The target is a sarcosine oxidase subunit gamma family protein from Pseudomonadota.

Target sequence: MPEQILTVLPAATRLSLRGGSEVVDAADAAFGLTLPRAACRASTAGDRAALWLGPDEWLLVVPEGEETALVARLEAALANTPHAVVDISHRQVAFAISGPEAEAVLNTGCPLDLSPEAFPVGMCTRTILGKCQIVLWRTAPDTFRVEVWRSFAAYVRQFLHEAALEFHV

Starting minibinder sequence: MVEIEGDPDAQWYGSLVKVRYNGKPYDGYLQVDLDDLDSDTATLYIEDQDTDELLAILEVERQ

Co-folded model of the target and the binder:
């Protein structure tokens, strides 16, 4: 029987980028990926991702160990543009949840409509899971990435693990 | 004058929405303050359909 798979994802470089529309115009080349302009979209190129989290906020995710160089490039590109770049690499943990029941498992604590029509591949948003704020991103038809602050990682892991047990027969 | 289409219970916590704003349809993004989940108000961001830039930011009440 196919199993719901909950995996702790590897460490990553994570940057919070804030600013107005001119931030994205200046940041694309420095980040190496066109940042999403449309609401609730994630863009990827290779191992890099940029997630729209609000009209003035993006989460940038790249492989571990790139934070210093990437901060330096972004600060240089944005020097004359109101912005904030914050290294949050160690403040968050990520999980992947996959399998045919991934939507149902998440819906035990996330109130959003997670159907593919309402939450397609490439969509991301800041939302809740139980008592916890998360970033939710559908990365493949049956797979979601869950970003959470480190202080809530044990709660989220246990929540999803217990919810997933309901779907093993 | 703004009306949000669809099911508010499925949209309140960080979702794309369809809205009617001053009689015209737009795309938007709706989210309650996640630090105040019991709030009856949320922020609605309305996008310009031609540029995808922010057209309006409104505070809305759950209907």
């Amino acid at each position: 029987m196919p199993e719901q798979i909950l995996t702790v994802l590897p460490a990553a470089t994570r940057l919070s980028l804030r600013g107005g529309s001119e931030v994205v115009d200046a940041a694309d080349a420095a980040f190496g990926l066109t940042l999403p302009r449309a609401a609730c979209r994630a863009s990827t190129a290779g191992d890099r991702a940029a997630l729209w989290l609000g009209p003035d906020e993006w989460l940038l995710v790249v492989p571990e160990g790139e934070e210093t160089a990437l901060v330096a490039r972004l600060e240089a590109a944005l020097a004359n543009t109101p912005h904030a770049v914050v290294d949050i690499s160690h403040r968050q943990v990520a999980f992947a949840i996959s399998g045919p029941e991934a939507e149902a498992v998440l819906n035990t604590g996330c109130p959003l409509d997670l159907s593919p029509e309402a939450f397609p591949v490439g969509m991301c948003t800041r939302t809740i899971l139980g008592k916890c704020q998360i970033v939710l991103w559908r990365t493949a038809p049956d797979t979601f990435r869950v970003e959470v602050w480190r202080s809530f990682a044990a709660y989220v892991r246990q929540f999803l693990h217990e919810a997933a047990l309901e779907f093993h027969v | 004058m703004v009306e949000i289409e669809g099911d508010p219970d499925a949209q309140w916590y960080g979702s794309l929405v369809k809205v009617r704003y001053n009689g015209k349809p737009y795309d938007g993004y709706l989210q309650v303050d996640l630090d105040d989940l019991d709030s009856d108000t949320a922020t609605l961001y309305i996008e310009d359909q031609d540029t995808d830039e922010l057209l309006a930011i409104l505070e809305v009440e759950r209907q």

Every structure and outcome described here is computed from a model of the interface, and none is measured.

What happens when the binder takes S15G in its second strand and D52S in a loop? The pair is predicted to strengthen binding and becomes the current lead. D52 only grazes the target's R37, whereas the smaller, uncharged S52 packs against the target's A38. G15 stays at the margin, near the target's L112 and M123, and the binder's A10 gains a backbone hydrogen bond with the target's D113. Either change could be responsible.

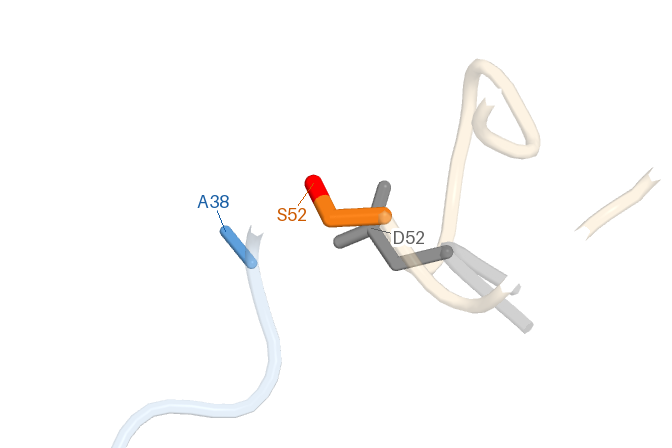
D52S beside the target's A38, with the old side chain gray, the new one orange and target residues blue. Each close-up shows one of several predicted models, with close polar atoms joined by dashes; the text counts only contacts that most of the models share.

How does the lead respond to Q31H in the third strand and L34V in the following loop? It ranks far lower, with no reliable pose. In the lead, Q31 hydrogen-bonds to the backbone of the target's R126, while L34 packs against the target's R126, T127 and Q133 and bonds to Q133 through its backbone. Histidine and valine may lack the reach to keep this arrangement.

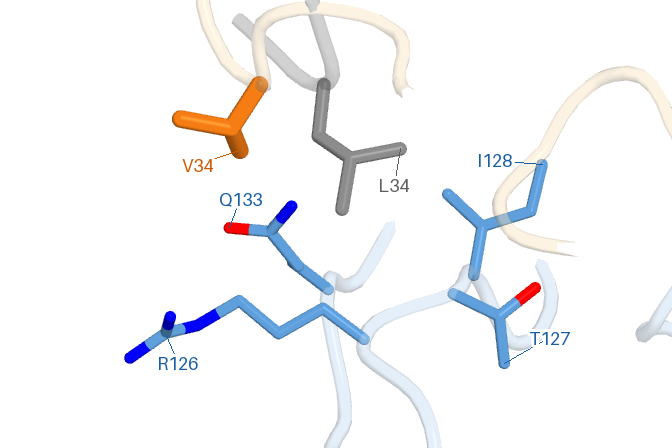
L34V with the target's R126, T127, I128 and Q133.

What about Y13E and G14A, where a binder loop enters the second strand? These are expected to hurt badly, and the complex cannot be modelled with confidence. Y13 ordinarily rests on the target's P111 and I128, and the backbones of Y13 and G14 hydrogen-bond to the target's T127 and T125, respectively. Glutamate would bring charge to a nonpolar patch, and alanine might crowd the close backbone approach.

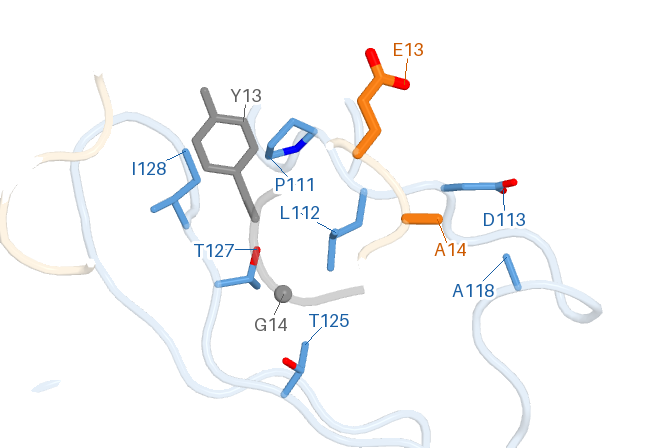
Y13E and G14A laid onto the earlier pose, with target residues including P111, T125, T127 and I128.

Suppose the binder takes Q31L along with the loop change L37F? This round ranks lower, so the lead stands. Leucine's side chain cannot form the hydrogen bond that Q31 makes to the target's R126 backbone, and it merely brushes that residue. F37 packs on the target's I128 just as L37 does, which makes the missing bond the likelier cause.

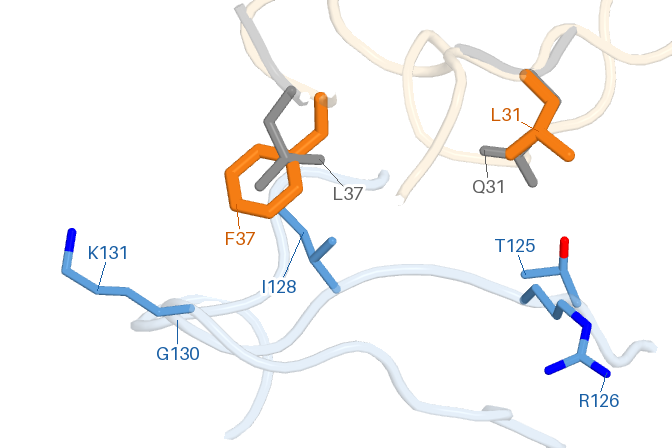
L37F and Q31L with target residues including R126, I128 and K131.

Where do the adjacent loop changes L34H and D35T leave the binder? Binding is predicted to weaken sharply, and no dependable pose emerges. Both original residues engage the target's Q133, L34 through packing and its backbone, D35 through a hydrogen bond. A polar ring and an uncharged, branched threonine may be poor substitutes, though their effects cannot be separated.

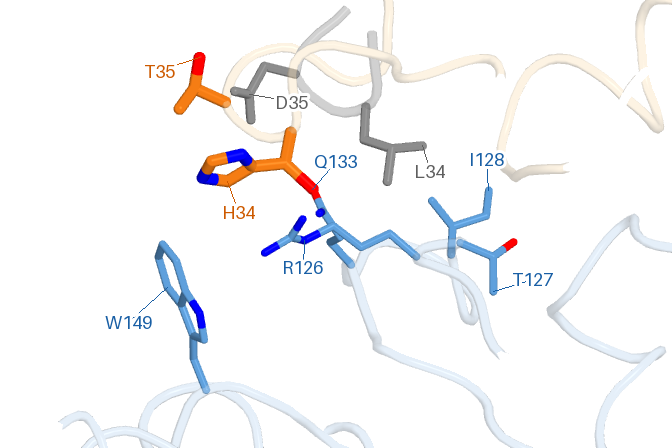
L34H and D35T with target residues including R126, T127 and Q133.

What follows from Q11V in a loop and Y29S in the third strand? The design ranks far lower and has no trustworthy placement on the target. Q11 makes only glancing contact with the target's L112, D113 and A118, but Y29 lays its ring against the target's C40 and W52. Serine cannot cover that surface, so the loss of the ring is the more plausible explanation.

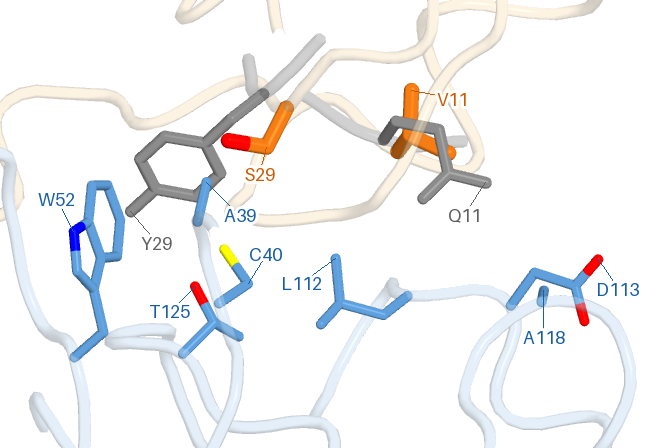
Y29S and Q11V with target residues including C40, W52, L112 and D113.

How do S52N and L54V, both in one binder loop, compare with the lead? They rank about the same and are not kept. N52 packs on the target's A38 as serine does. L54 skims the target's P55, and V54 skims both P55 and the target's W52. Similar contacts fit a similar outcome.

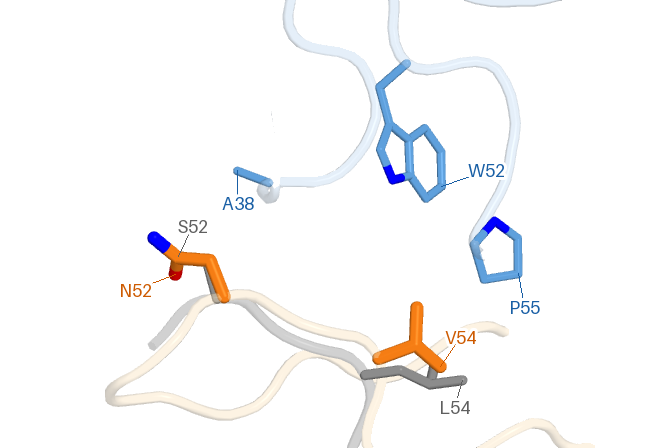
S52N and L54V with the target's A38, W52 and P55.

What do L16I in the second strand and E47N in the fourth do? They are expected to help, and both enter the lead. Position 16 stays hydrophobic and on the target's C40, trading the target's M123 for A39. N47 gives up glutamate's packing and hydrogen bond at A39, and just grazes the target's W52 and P55. Meanwhile the binder's Q49 settles against the target's A38, and S52 moves from there to the target's R37. The gain may come from this rearrangement around the target's loop.

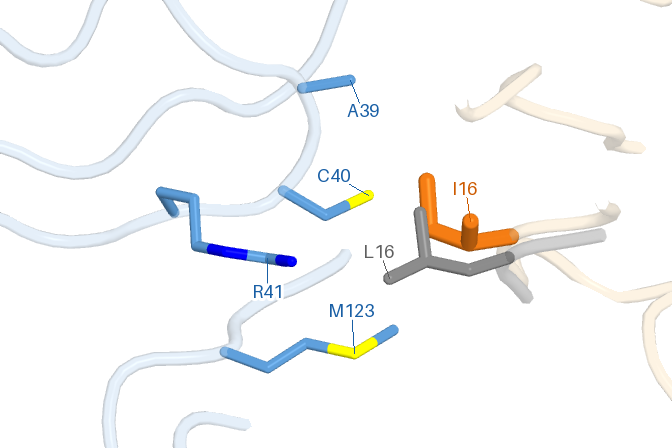
L16I with the target's A39, C40, R41 and M123.

And if L37F returns, now with I57T in the binder's fifth strand? The design ranks higher and takes over as the current lead. The broad ring of F37 keeps leucine's contact with the target's I128 and also reaches the target's K131, whose long carbon chain can offer a packing surface. The binder's Y29 adds contact with the target's P55, and L34 recovers its backbone bond to the target's Q133. Position 57 has no lasting contact before or after, so F37 is the likelier contributor, which also casts more suspicion on Q31L in round four.

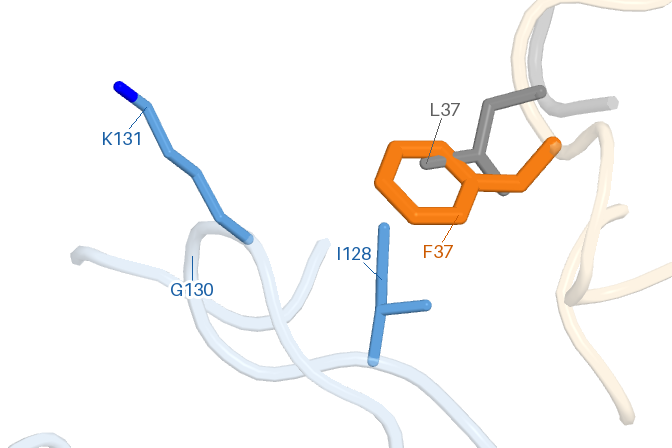
L37F with the target's I128, G130 and K131.

What comes of Q11A in a loop and Y26V in the third strand? Predicted binding strengthens, and both changes are carried forward. A11 retains only a light touch on the target's L112, where Q11 also brushes the target's D113 and A118. Neither residue at position 26 makes steady contact, and the binder's I16 loses its packing on the target's A39. The contacts do not explain this gain.

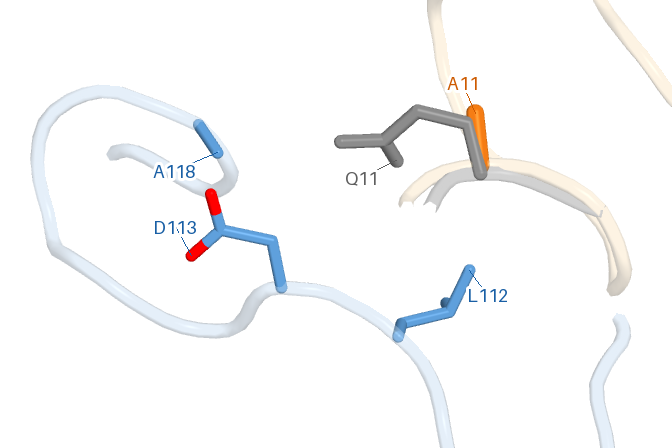
Q11A with the target's L112, D113 and A118.

How does the binder fare with Y13F and G14V? It ranks far lower, and its pose shifts. F13 keeps the target's P111 but loses I128 and the backbone bond to T127. V14 packs on the target's L112 and T125 in place of glycine's backbone bond to T125. The binder's A10, I16 and Y29 lose the target's D113, C40 and W52, respectively, and new contacts elsewhere do not compensate. Valine's bulk may push the backbones apart, although the missing tyrosine hydroxyl could also matter.

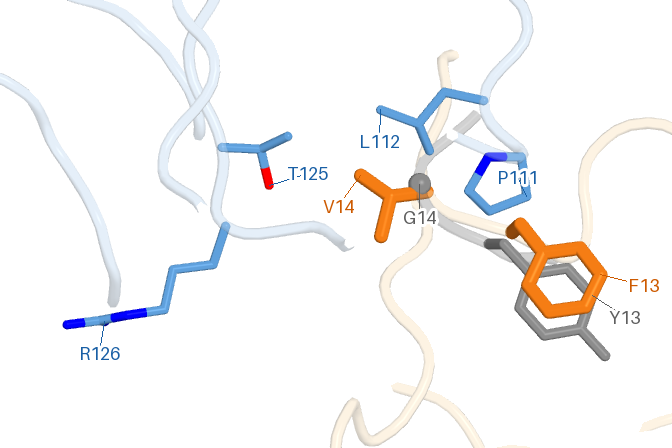
Y13F and G14V, with the old binder laid onto the new pose, beside the target's P111, L112, T125 and R126.

What is the effect of the loop changes F37M and E53D? They are expected to hurt considerably, and the binder sits differently. M37 holds the target's K131 but not I128, and D53 loses glutamate's faint contact with the target's S21. The binder's Y29 comes off the target's P55, while Q49 and S52 lose their hydrogen bonds to the target's A38 and W52. Flexible methionine may anchor this loop less well than a ring or a branched leucine.

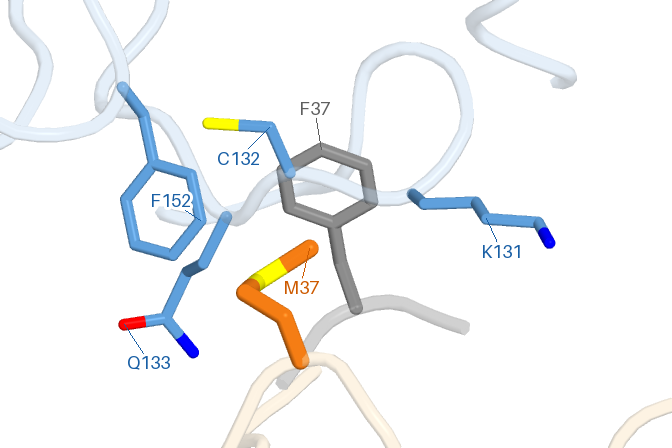
F37M, with the old binder laid onto the new pose, beside the target's K131, C132, Q133 and F152.

What if S52N is paired with I16P? The result falls far down the ranking, without a credible pose. In the lead, I16 packs on the target's C40 and M123, and S52 packs on the target's R37 and hydrogen-bonds to its W52. Asparagine is tolerated in round seven, on an earlier lead. That points toward proline, which lacks a backbone NH and tends to distort strands.

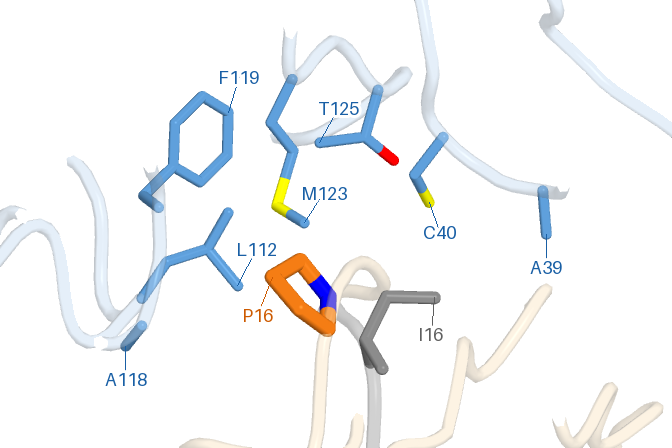
I16P with target residues including A39, C40 and M123.

How about I16G together with L34H? A large weakening of binding is predicted, along with a shifted pose. Lacking a side chain, G16 leaves the target's C40 and only skirts A118 and M123. H34 keeps the target's R126 and the backbone bond to Q133, but no longer packs on T127 or Q133. The binder's Y29 and Q31 abandon their usual partners for others. Reduced hydrophobic packing at both changed sites probably lets the binder slide.

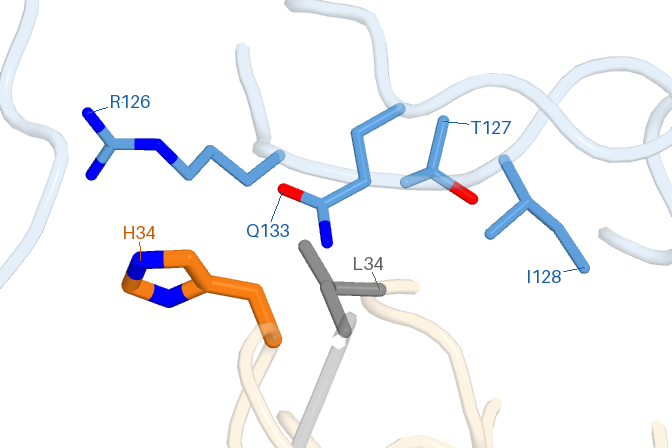
L34H with the target's R126, T127, I128 and Q133.

What do G14E and I16M, both in the second strand, bring? They rank far below the lead, and the pose is uncertain. Methionine could in principle pack on the target's C40 and M123 as I16 does. Glutamate, however, adds bulk and charge where G14 brings its backbone up to the target's T125, making it the stronger suspect.

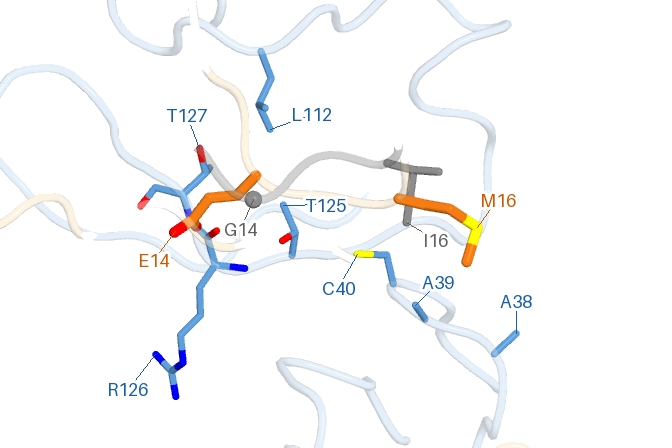
I16M and G14E laid onto the earlier pose, with target residues including C40, L112 and T125.

Suppose position 16 reverts through I16L, accompanied by S52G? Predicted binding is essentially unchanged, and the lead stays. Leucine covers the target's C40 and M123 just as isoleucine does. G52 loses serine's hydrogen bond to the target's W52 and only brushes the target's S21 and R37, while the binder's Q49 loses its backbone bond to the target's A38. Those bonds appear dispensable here, and either branched residue seems to suit position 16.

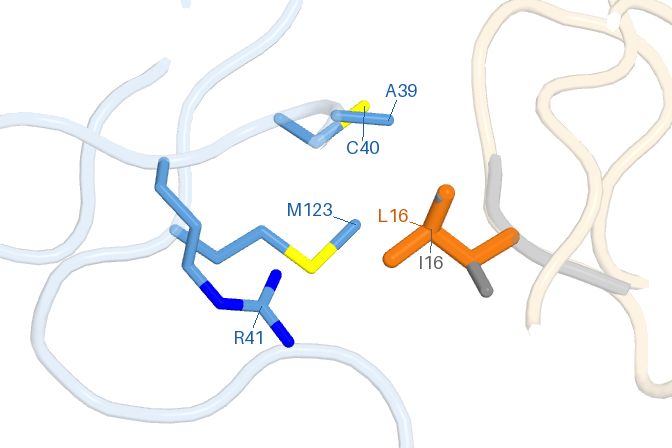
I16L with the target's A39, C40, R41 and M123.

Where does G14Y land when combined with N47M? It ranks far lower, and the prediction settles on no convincing pose. N47 has only slight contact with the target's W52 and P55, whereas G14 supplies the backbone bond to the target's T125. Alanine, valine, glutamate and now tyrosine at position 14 all appear in much poorer designs. Each has a partner change, but together they suggest there is little room for a side chain.

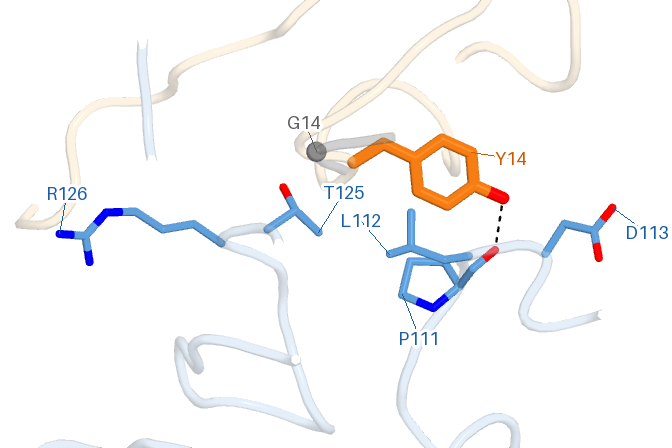
G14Y with target residues including L112, T125 and R126.

What happens with the loop changes D50E and L54N? They are expected to make little difference and are not adopted. E50 keeps aspartate's charge and its marginal contact with the target's R37. N54 loses leucine's light touch on the target's P55, and the binder's S52 loses its hydrogen bond to the target's W52. Again, this edge of the interface seems forgiving.

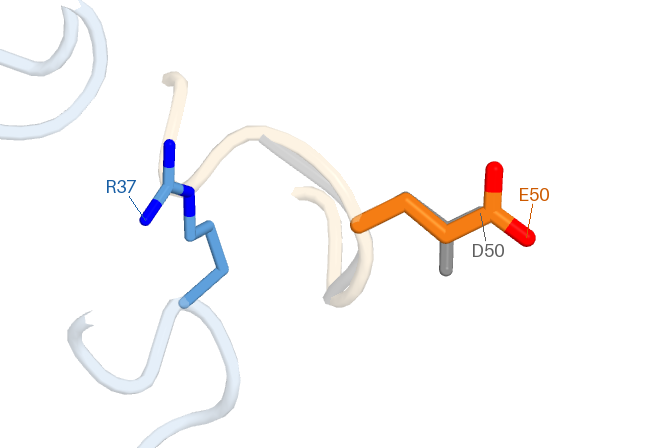
D50E beside the target's R37.

What does the binder make of Q31D with L34G? The pair is predicted to weaken binding greatly. Neither new residue keeps steady contact: aspartate is shorter than glutamine and normally cannot donate a hydrogen bond to the target's R126 backbone, and glycine has no side chain to pack on R126, T127 or Q133. The binder's A10 and D35 lose their bonds to the target's D113 and Q133, and F37 moves off K131 and onto T127 and Q133, perhaps into the space leucine vacates.

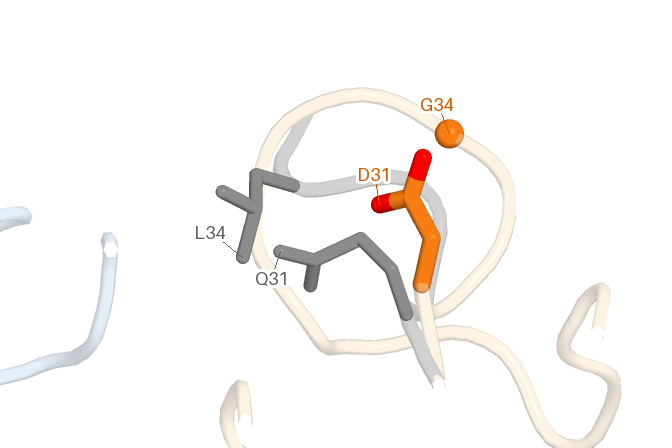
L34G and Q31D, with the old binder laid onto the new pose and no target residue near enough to draw.

The best design overall is the lead from round ten, carrying Q11A, S15G, L16I, Y26V, L37F, E47N, D52S and I57T. It ranks far higher than the start, and its interface is predicted with confidence.

Final sequence: MVEIEGDPDAAWYGGIVKVRYNGKPVDGYLQVDLDDFDSDTATLYINDQDTSELLATLEVERQ

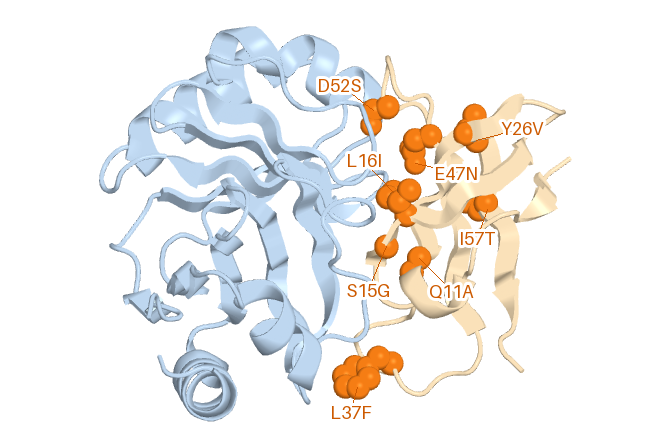
The whole final complex, with the target pale blue, the binder pale orange and side chains that differ from the start as orange spheres.

So what does this target want from a binder? With the caution that every change comes in a pair, the predictions favor a close fit along the target's strand from T125 to I128. That means tyrosine at binder position 13 over P111 and I128, glycine at 14 for the backbone bond to T125, and glutamine at 31 to reach the backbone of R126. They also favor leucine at 34 and aspartate at 35 beside the target's Q133, and phenylalanine at 37 spanning I128 and K131.

Around the target's C40, the models prefer isoleucine or leucine at binder position 16, also touching M123, and tyrosine at 29, also covering W52 and P55. The binder's A10, Y45 and Q49 add contacts with the target's D113, P55 and A38, though no round changes them. Binder positions 50, 52 and 54 tolerate some variety. The predictions argue against any side chain at 14, proline or glycine at 16, a small residue at 29, methionine at 37, and replacing Y13, Q31 or L34, even with a close chemical relative.